The target is a cupin domain-containing protein from Bacteroidaceae.

Target sequence: MEQKDHAYHKKNIKKLPIIITTHGIGEKRVLLNSQETSTPLTQIAVTRLKAGEAAEEHLHPTMEEFFLFQKGDASMTVGKEQITCSSGDFISIPANTLHSLKAITDIEIITIGCAIH

Starting nanobody, numbered sequentially along the chain: EVQLVESGGGVVQPGRSLRLSCAASGFTIRYFSMHWVRQAPGKGLEWIGNIFGSGSANYNPSLKSLVTISRDDSTNTLYLQMNSLRAEDTAIYYCARDDGPEFTSGNREFLDSWGKGTLVTVSS

The predicted pose of the binder on its target:
């Protein structure tokens, strides 16, 4: 449902289209994109990965990222530290911080990007 | 300061091959998805493809048989190999860095740094 004349947006994850992710790996449903906000938020999405799928090591010089794990288990490397992430865990990754993520089981994450500008 | 400098453009005959280079400074290219994009005279931007830190690449389906993207991490340089060039491949060719959110590669919104481009003219 759209409310084009109001100052708010309502979306239901169950009704959002799945967007093909990098390498065709995983599934993403976008709740908020940068075009829908005046804040430095770049995206809010629900991201699902199957066991064994991964985001390879990378960093974002212009963006912080936030991961709220909803289901499943994953391994993250943040800088030199390896951590296990499970349902309920929240991880914030500052800009310019090398990190990777690998799904140990099938996982679901709320992923949030925010420009550091 | 982030800089991308394309080179290797010029005039080339149809049917020939050409390799373009993109020298990157101010960041390590292997930690980003890197893209090639082109713009023919009077036309919009056309995405050519990208390469990830893993070395995995994706290509515009209409160009897939003609192009290969590669990278040399020791020189921080991105490459575009183009084969069997045609007159319609005449364009300014740009390399760009992708700094988008996780799992959003290919979204032009997140191509945050671009080179100034190198002109390729395919002409008999």
């Amino acid at each position: 449902m759209e409310q084009k004349d109001h100052a708010y947006h309502k979306k239901n994850i169950k009704k959002l289209p799945i967007i093909i992710t990098t390498h065709g790996i995983g599934e993403k449903r976008v709740l908020l994109n940068s075009q829908e906000t005046s804040t430095p938020l770049t995206q809010i999405a629900v991201t699902r990965l199957k066991a064994g799928e991964a985001a390879e090591e990378h960093l974002h010089p212009t963006m912080e990222e936030f991961f709220l794990f909803q289901k499943g288990d994953a391994s993250m490397t943040v800088g030199k530290e390896q951590i296990t992430c499970s349902s309920g865990d929240f991880i914030s990754i500052p800009a310019n911080t090398l990190h990777s993520l690998k799904a140990i089981t099938d996982i679901e994450i709320i992923t949030i990007g925010c420009a550091i500008h | 300061e982030v800089q991308l400098v394309e080179s290797g453009g010029g005039v080339v005959q149809p049917g020939r091959s050409l390799r373009l280079s993109c020298a990157a400074s101010g960041f390590t290219i292997r930690y980003f998805s890197m893209h090639w994009v082109r713009q023919a005279p009077g036309k919009g931007l056309e995405w050519i493809g990208n390469i990830f830190g893993s070395g995995s690449a994706n290509y515009n389906p209409s160009l897939k048989s003609l192009v290969t993207i590669s990278r040399d991490d020791s020189t921080n340089t991105l490459y575009l190999q183009m084969n069997s060039l045609r007159a319609e491949d005449t364009a300014i060719y740009y390399c760009a860095r992708d700094d988008g959110p996780e799992f959003t590669s290919g979204n032009r919104e997140f191509l945050d740094s671009w080179g100034k481009g190198t002109l390729v003219t395919v002409s008999s």

Nothing here is measured: all structures and effects on binding are computed predictions.

## Design 1: D99N and E109S

What would you expect D99N and E109S, in the binder's CDR3, to do to binding?

Result: Probably nothing. Both mutations remove a negative charge, but the binder has no reliable placement on the target before or after, so there are no contacts to interpret. The starting sequence remains the reference, meaning the best design so far.

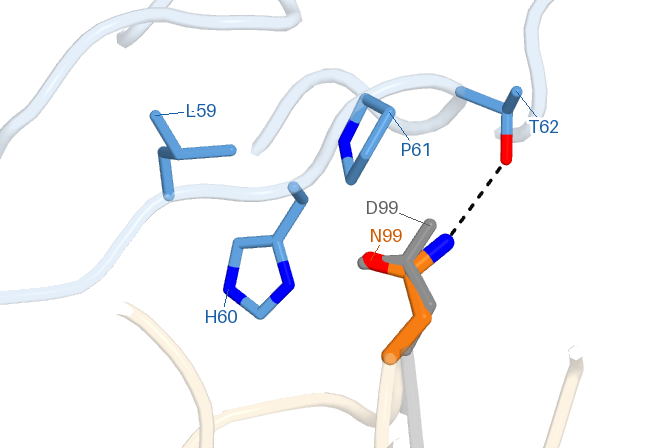
D99N near target L59, H60, P61 and T62, with the old side chain gray, the new one orange and target residues blue. These views use one predicted model apiece and draw its polar contacts as dashes; the text follows the consensus of the predictions, so the two can differ.

## Design 2: S56K

Is S56K, in CDR2, predicted to improve binding, or is it a liability?

Result: Neither; it is predicted to be about neutral. With the added positive charge, the binder's placement stays uncertain. The mutation is dropped.

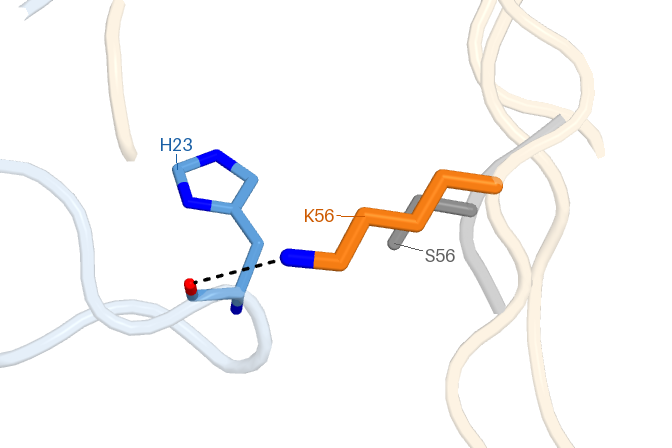
S56K beside target H23.

## Design 3: F110H

If we make F110H in CDR3, do we lose predicted affinity?

Result: No, predicted affinity is about the same. Neither phenylalanine nor the more polar histidine yields a convincing complex, and the reference stands.

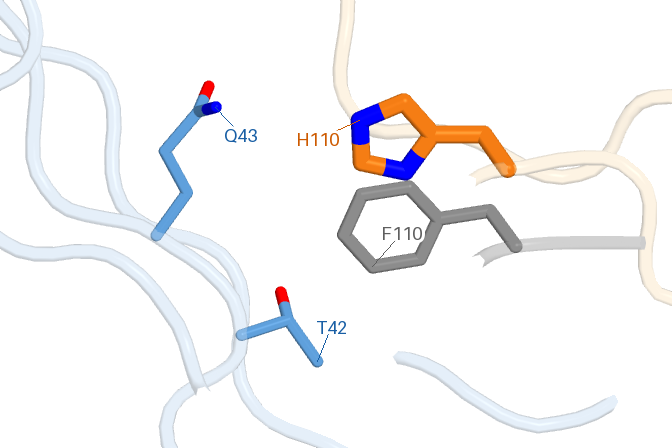
F110H near target T42 and Q43.

## Design 4: F32L and G100S

What would you expect F32L in CDR1 and G100S in CDR3 to do to binding?

Result: Probably strengthen it. The binder now takes a definite position, with its L32 against target P61 and its S100 making a backbone hydrogen bond to target H60. Leucine may fit the proline better, and serine may stiffen the loop, but their effects cannot be separated. Both enter the reference.

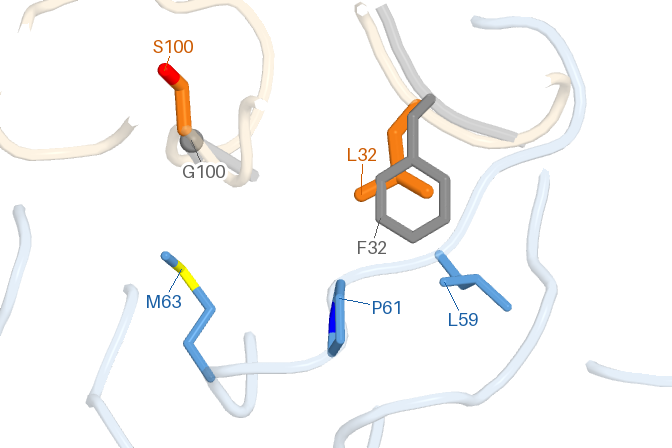
F32L and G100S with target L59, P61 and M63.

## Design 5: N50D

Should N50D, in CDR2, be expected to improve binding, or is it a liability?

Result: It improves predicted binding. Binder N50 has no consistent partner, whereas D50 grazes target H23. Binder F52 shifts from target T22 to E56 and H58, and binder G53 loses a backbone hydrogen bond to target E56. A carboxylate may suit the nearby histidine, though so faint a contact hardly explains the gain. D50 is carried forward.

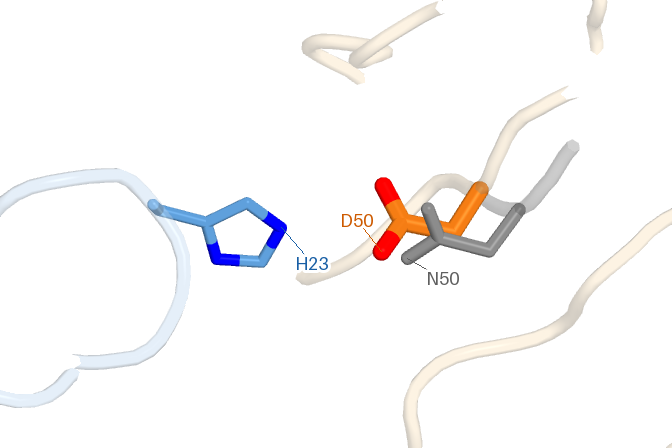
N50D beside target H23.

## Design 6: G53Y

If we make G53Y in CDR2, do we lose predicted affinity?

Result: No, we are predicted to gain it. Glycine only brushes target E56, while tyrosine lies against E56 and H58 and hydrogen-bonds to H58. Binder Y31 also meets target H58, and binder S56 bonds to target H23. In exchange, binder F52 leaves target E56 and H58, and binder S54 loses its backbone bond to E56. The ring probably fills space that glycine leaves empty. Y53 joins the reference.

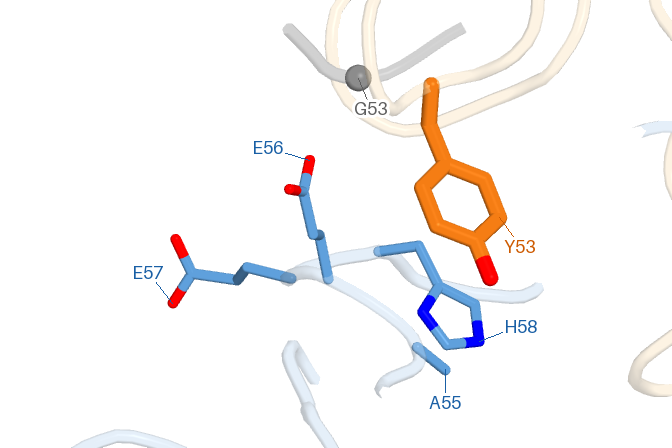
G53Y with target A55, E56, E57 and H58.

## Design 7: N107Y

What, if anything, would you expect N107Y in CDR3 to do to binding?

Result: Probably nothing. Asparagine makes no lasting contact, and even tyrosine only skims target I19, suggesting a peripheral position. The reference keeps N107.

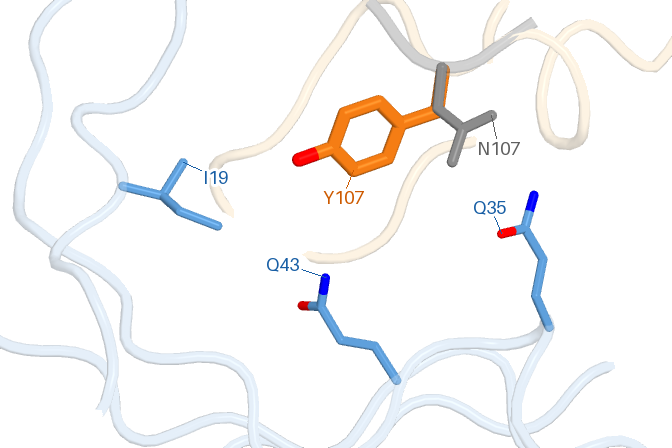
N107Y with target I19, Q35 and Q43.

## Design 8: Y53A

Does Y53A, in CDR2, improve modelled binding, or is it a liability?

Result: It is predicted to be a major liability. Alanine scarcely reaches target E56 and loses H58 altogether. Binder Y31 loses contacts with target E57 and L59, and a hydrogen bond from binder D50 to target H23 disappears. New contacts with target T22 and T62 evidently fail to replace the ring's contribution. Y53 stays.

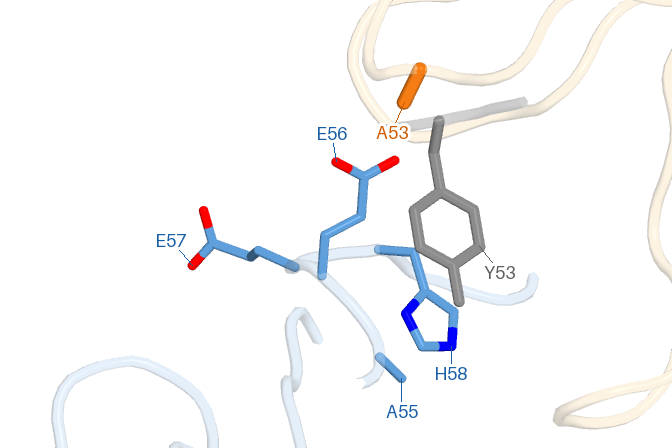
Y53A with target A55, E56, E57 and H58.

## Design 9: E109G

If we make E109G in CDR3, do we lose computed affinity?

Result: Yes, computed affinity falls. Binder E109 hydrogen-bonds to target S34, while glycine finds no stable partner. Losing that bond, and perhaps loosening the loop, appears to outweigh a new contact between binder D112 and target T62. E109 stays.

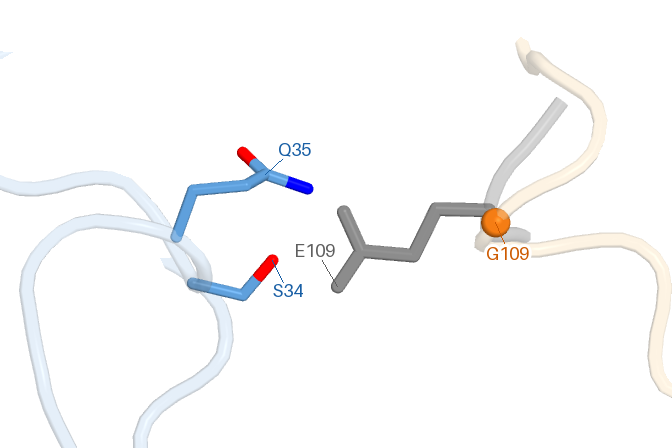
E109G near target S34 and Q35.

## Design 10: P101Y and E109V

What would you expect P101Y and E109V, both in CDR3, to do to binding?

Result: Probably weaken it greatly. Binder P101 nestles against target T42, Q43 and M63, whereas tyrosine rests on H60 instead. Valine cannot keep the bond to target S34. Both hydrogen bonds to target H23 also go, although binder F103 gains contacts with target T111. Proline's compact, rigid ring may matter, but either mutation could drive the loss. Neither is kept.

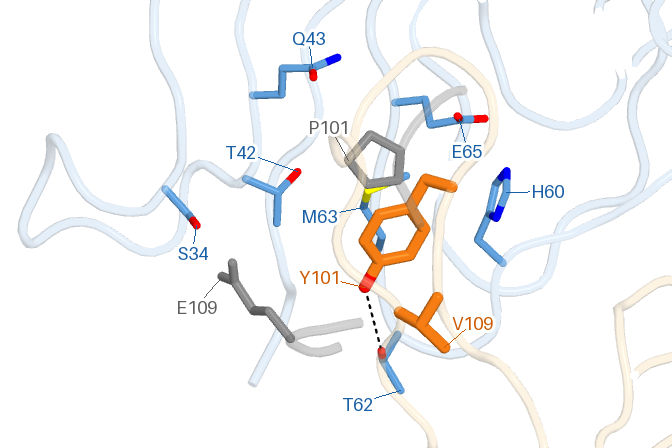
P101Y and E109V with target S34, T42, Q43, H60 and M63.

## Design 11: F103R

Is F103R, in CDR3, predicted to improve binding, or is it a liability?

Result: It is a severe predicted liability. Binder F103 sits in a largely hydrophobic patch formed by target I25, T47, L49 and A55. Arginine makes no lasting contact, probably because its charge is poorly suited to that patch. Neighbouring binder E102 also loses its backbone bond to target K28. F103 stays.

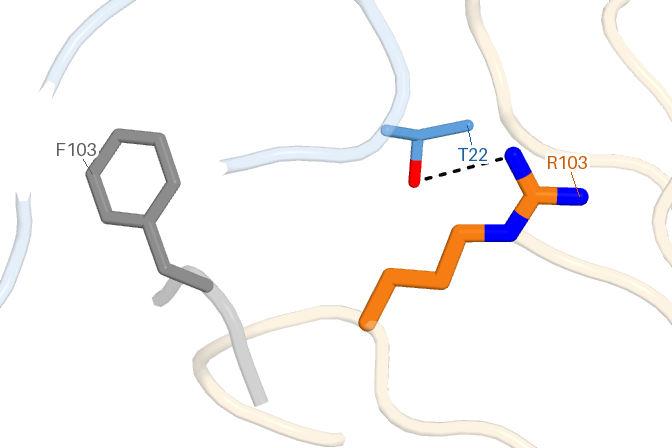
F103R with target T22, the old binder laid onto the new pose.

## Design 12: F52M and S100G

If we make F52M in CDR2 and S100G in CDR3, do we lose predicted affinity?

Result: Yes, predicted affinity falls. Binder F52 touches target H23 and I25, but methionine keeps only H23. Binder G100 retains the backbone bond to target H60, so that bond does not require serine. Elsewhere, binder Y53 and S56 lose their hydrogen bonds. Reduced packing, a looser loop or both may be responsible. The reference stands.

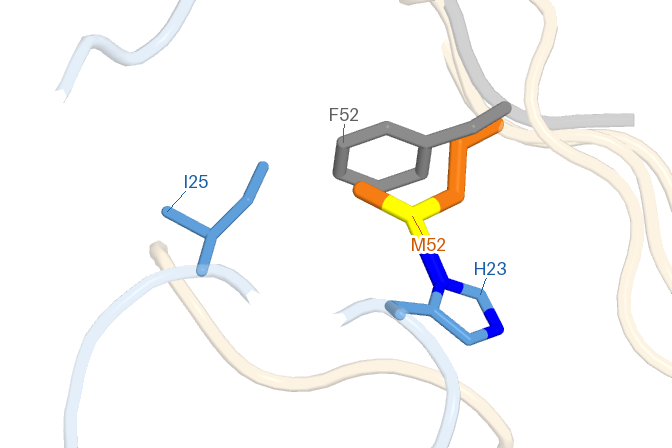
F52M near target H23 and I25.

## Design 13: D99H

What would you expect D99H in CDR3 to do to binding?

Result: Probably weaken it sharply. Binder D99 fits against target H60, P61 and T62, hydrogen-bonding to H60 and to both the side chain and backbone of T62. Histidine keeps only a bond to T62. Its ring presumably cannot reproduce the small carboxylate's bonding geometry. D99 stays.

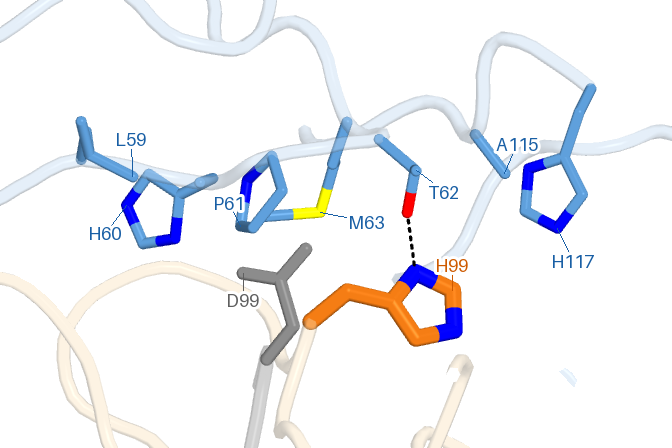
D99H with target L59, H60, P61, T62 and M63.

## Design 14: E102F and E109S

Do E102F and E109S, both in CDR3, improve modelled binding, or are they a liability?

Result: They are a large predicted liability. Binder E102 hydrogen-bonds to target H58 and H99, despite lying near the like-charged target E65. Phenylalanine removes that repulsion, keeps the backbone bonds and adds packing, but loses both histidine bonds. Binder S109 also fails to bond to target S34. The polar contacts seem worth more than the packing, though each mutation's share is unknown. Both are dropped.

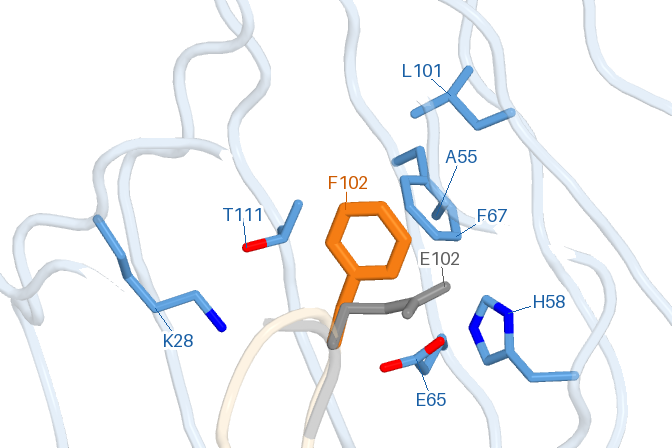
E102F with target K28, A55, H58, E65, F67 and L101.

## Design 15: R97F

If we make R97F in CDR3, do we lose predicted affinity?

Result: Yes, predicted affinity falls steeply. Both side chains rest on target P61, so the local contact does not explain it. Binder Y31, L32 and D50 lose contacts while binder V2 and G26 gain some, suggesting a shift in how the binder sits. R97 stays.

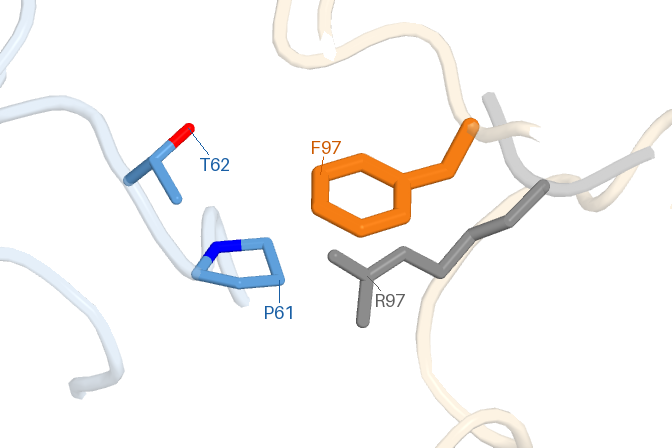
R97F near target P61 and T62.

## Design 16: Y53N

What would you expect Y53N in CDR2 to do to binding?

Result: Probably weaken it greatly. Asparagine bonds to the backbone of target E57 but gives up tyrosine's contacts with E56 and H58. As with alanine, binder Y31 and D50 lose hydrogen bonds. A small polar group seems no substitute for the ring, and Y53 stays.

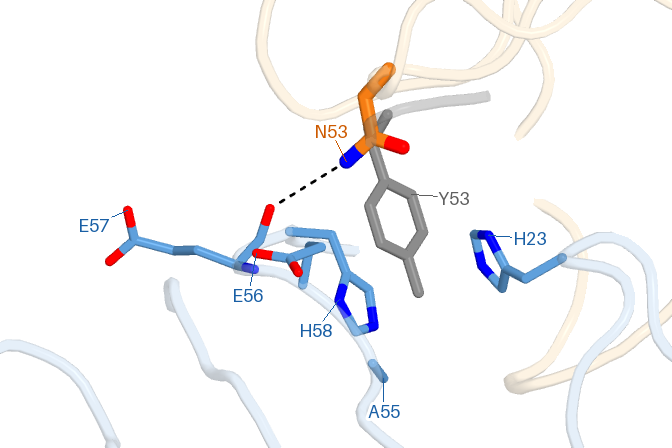
Y53N with target H23, A55, E56, E57 and H58.

## Design 17: D99L

Is D99L, in CDR3, expected to improve binding, or is it a liability?

Result: It is predicted to be a serious liability. Leucine still touches target P61 and T62 but makes none of aspartate's hydrogen bonds. Together with D99H, this suggests that the site depends on precise polar pairing. D99 stays.

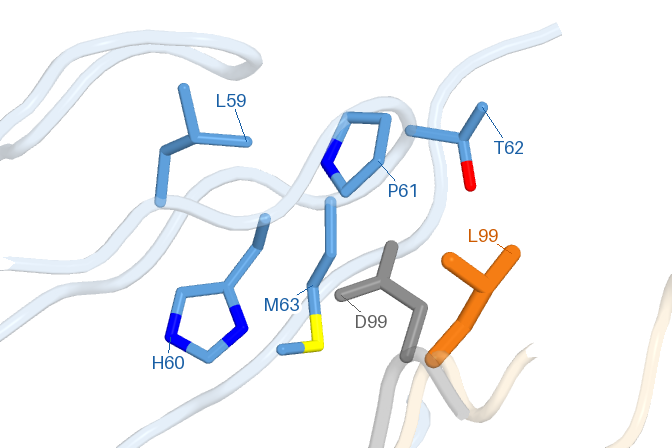
D99L with target L59, H60, P61, T62 and M63.

## What the predictions favor

Design 6 is the best overall, carrying F32L, N50D, G53Y and G100S. It is predicted to bind far better than the start, with moderate confidence in the modelled interface.

Final sequence: EVQLVESGGGVVQPGRSLRLSCAASGFTIRYLSMHWVRQAPGKGLEWIGDIFYSGSANYNPSLKSLVTISRDDSTNTLYLQMNSLRAEDTAIYYCARDDSPEFTSGNREFLDSWGKGTLVTVSS

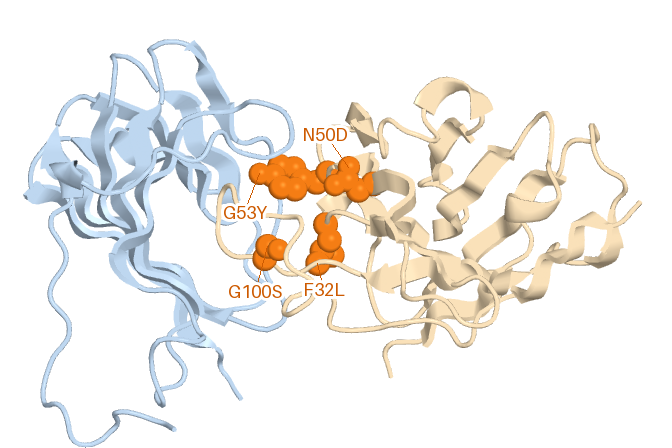
The final complex, with the target pale blue, the binder pale orange and side chains that differ from the start as orange spheres.

In the binder's CDR3, the predictions favor a short carboxylate at 99 for target H60 and T62, a hydrophobic ring at 103 for the patch around target I25 and L49, and glutamate at 109 to reach target S34. Arginine is preferred at 97, for unclear reasons. Binder P101, against target T42, Q43 and M63, and binder E102, bonded to target H58 and H99, also look important, although they change only in paired mutations.

In CDR2, the predictions favor tyrosine at 53 against target E56 and H58, aspartate at 50 beside target H23, and possibly phenylalanine at 52. In CDR1, binder Y31 pairs with the backbone of target L59, and binder L32 covers target L59 and P61. The gain from L32 is seen only together with binder S100.

The changes to avoid in the binder are shrinking Y53, putting a positive charge at 103, and trading its hydrogen-bonding acidic residues for bulk or flexibility.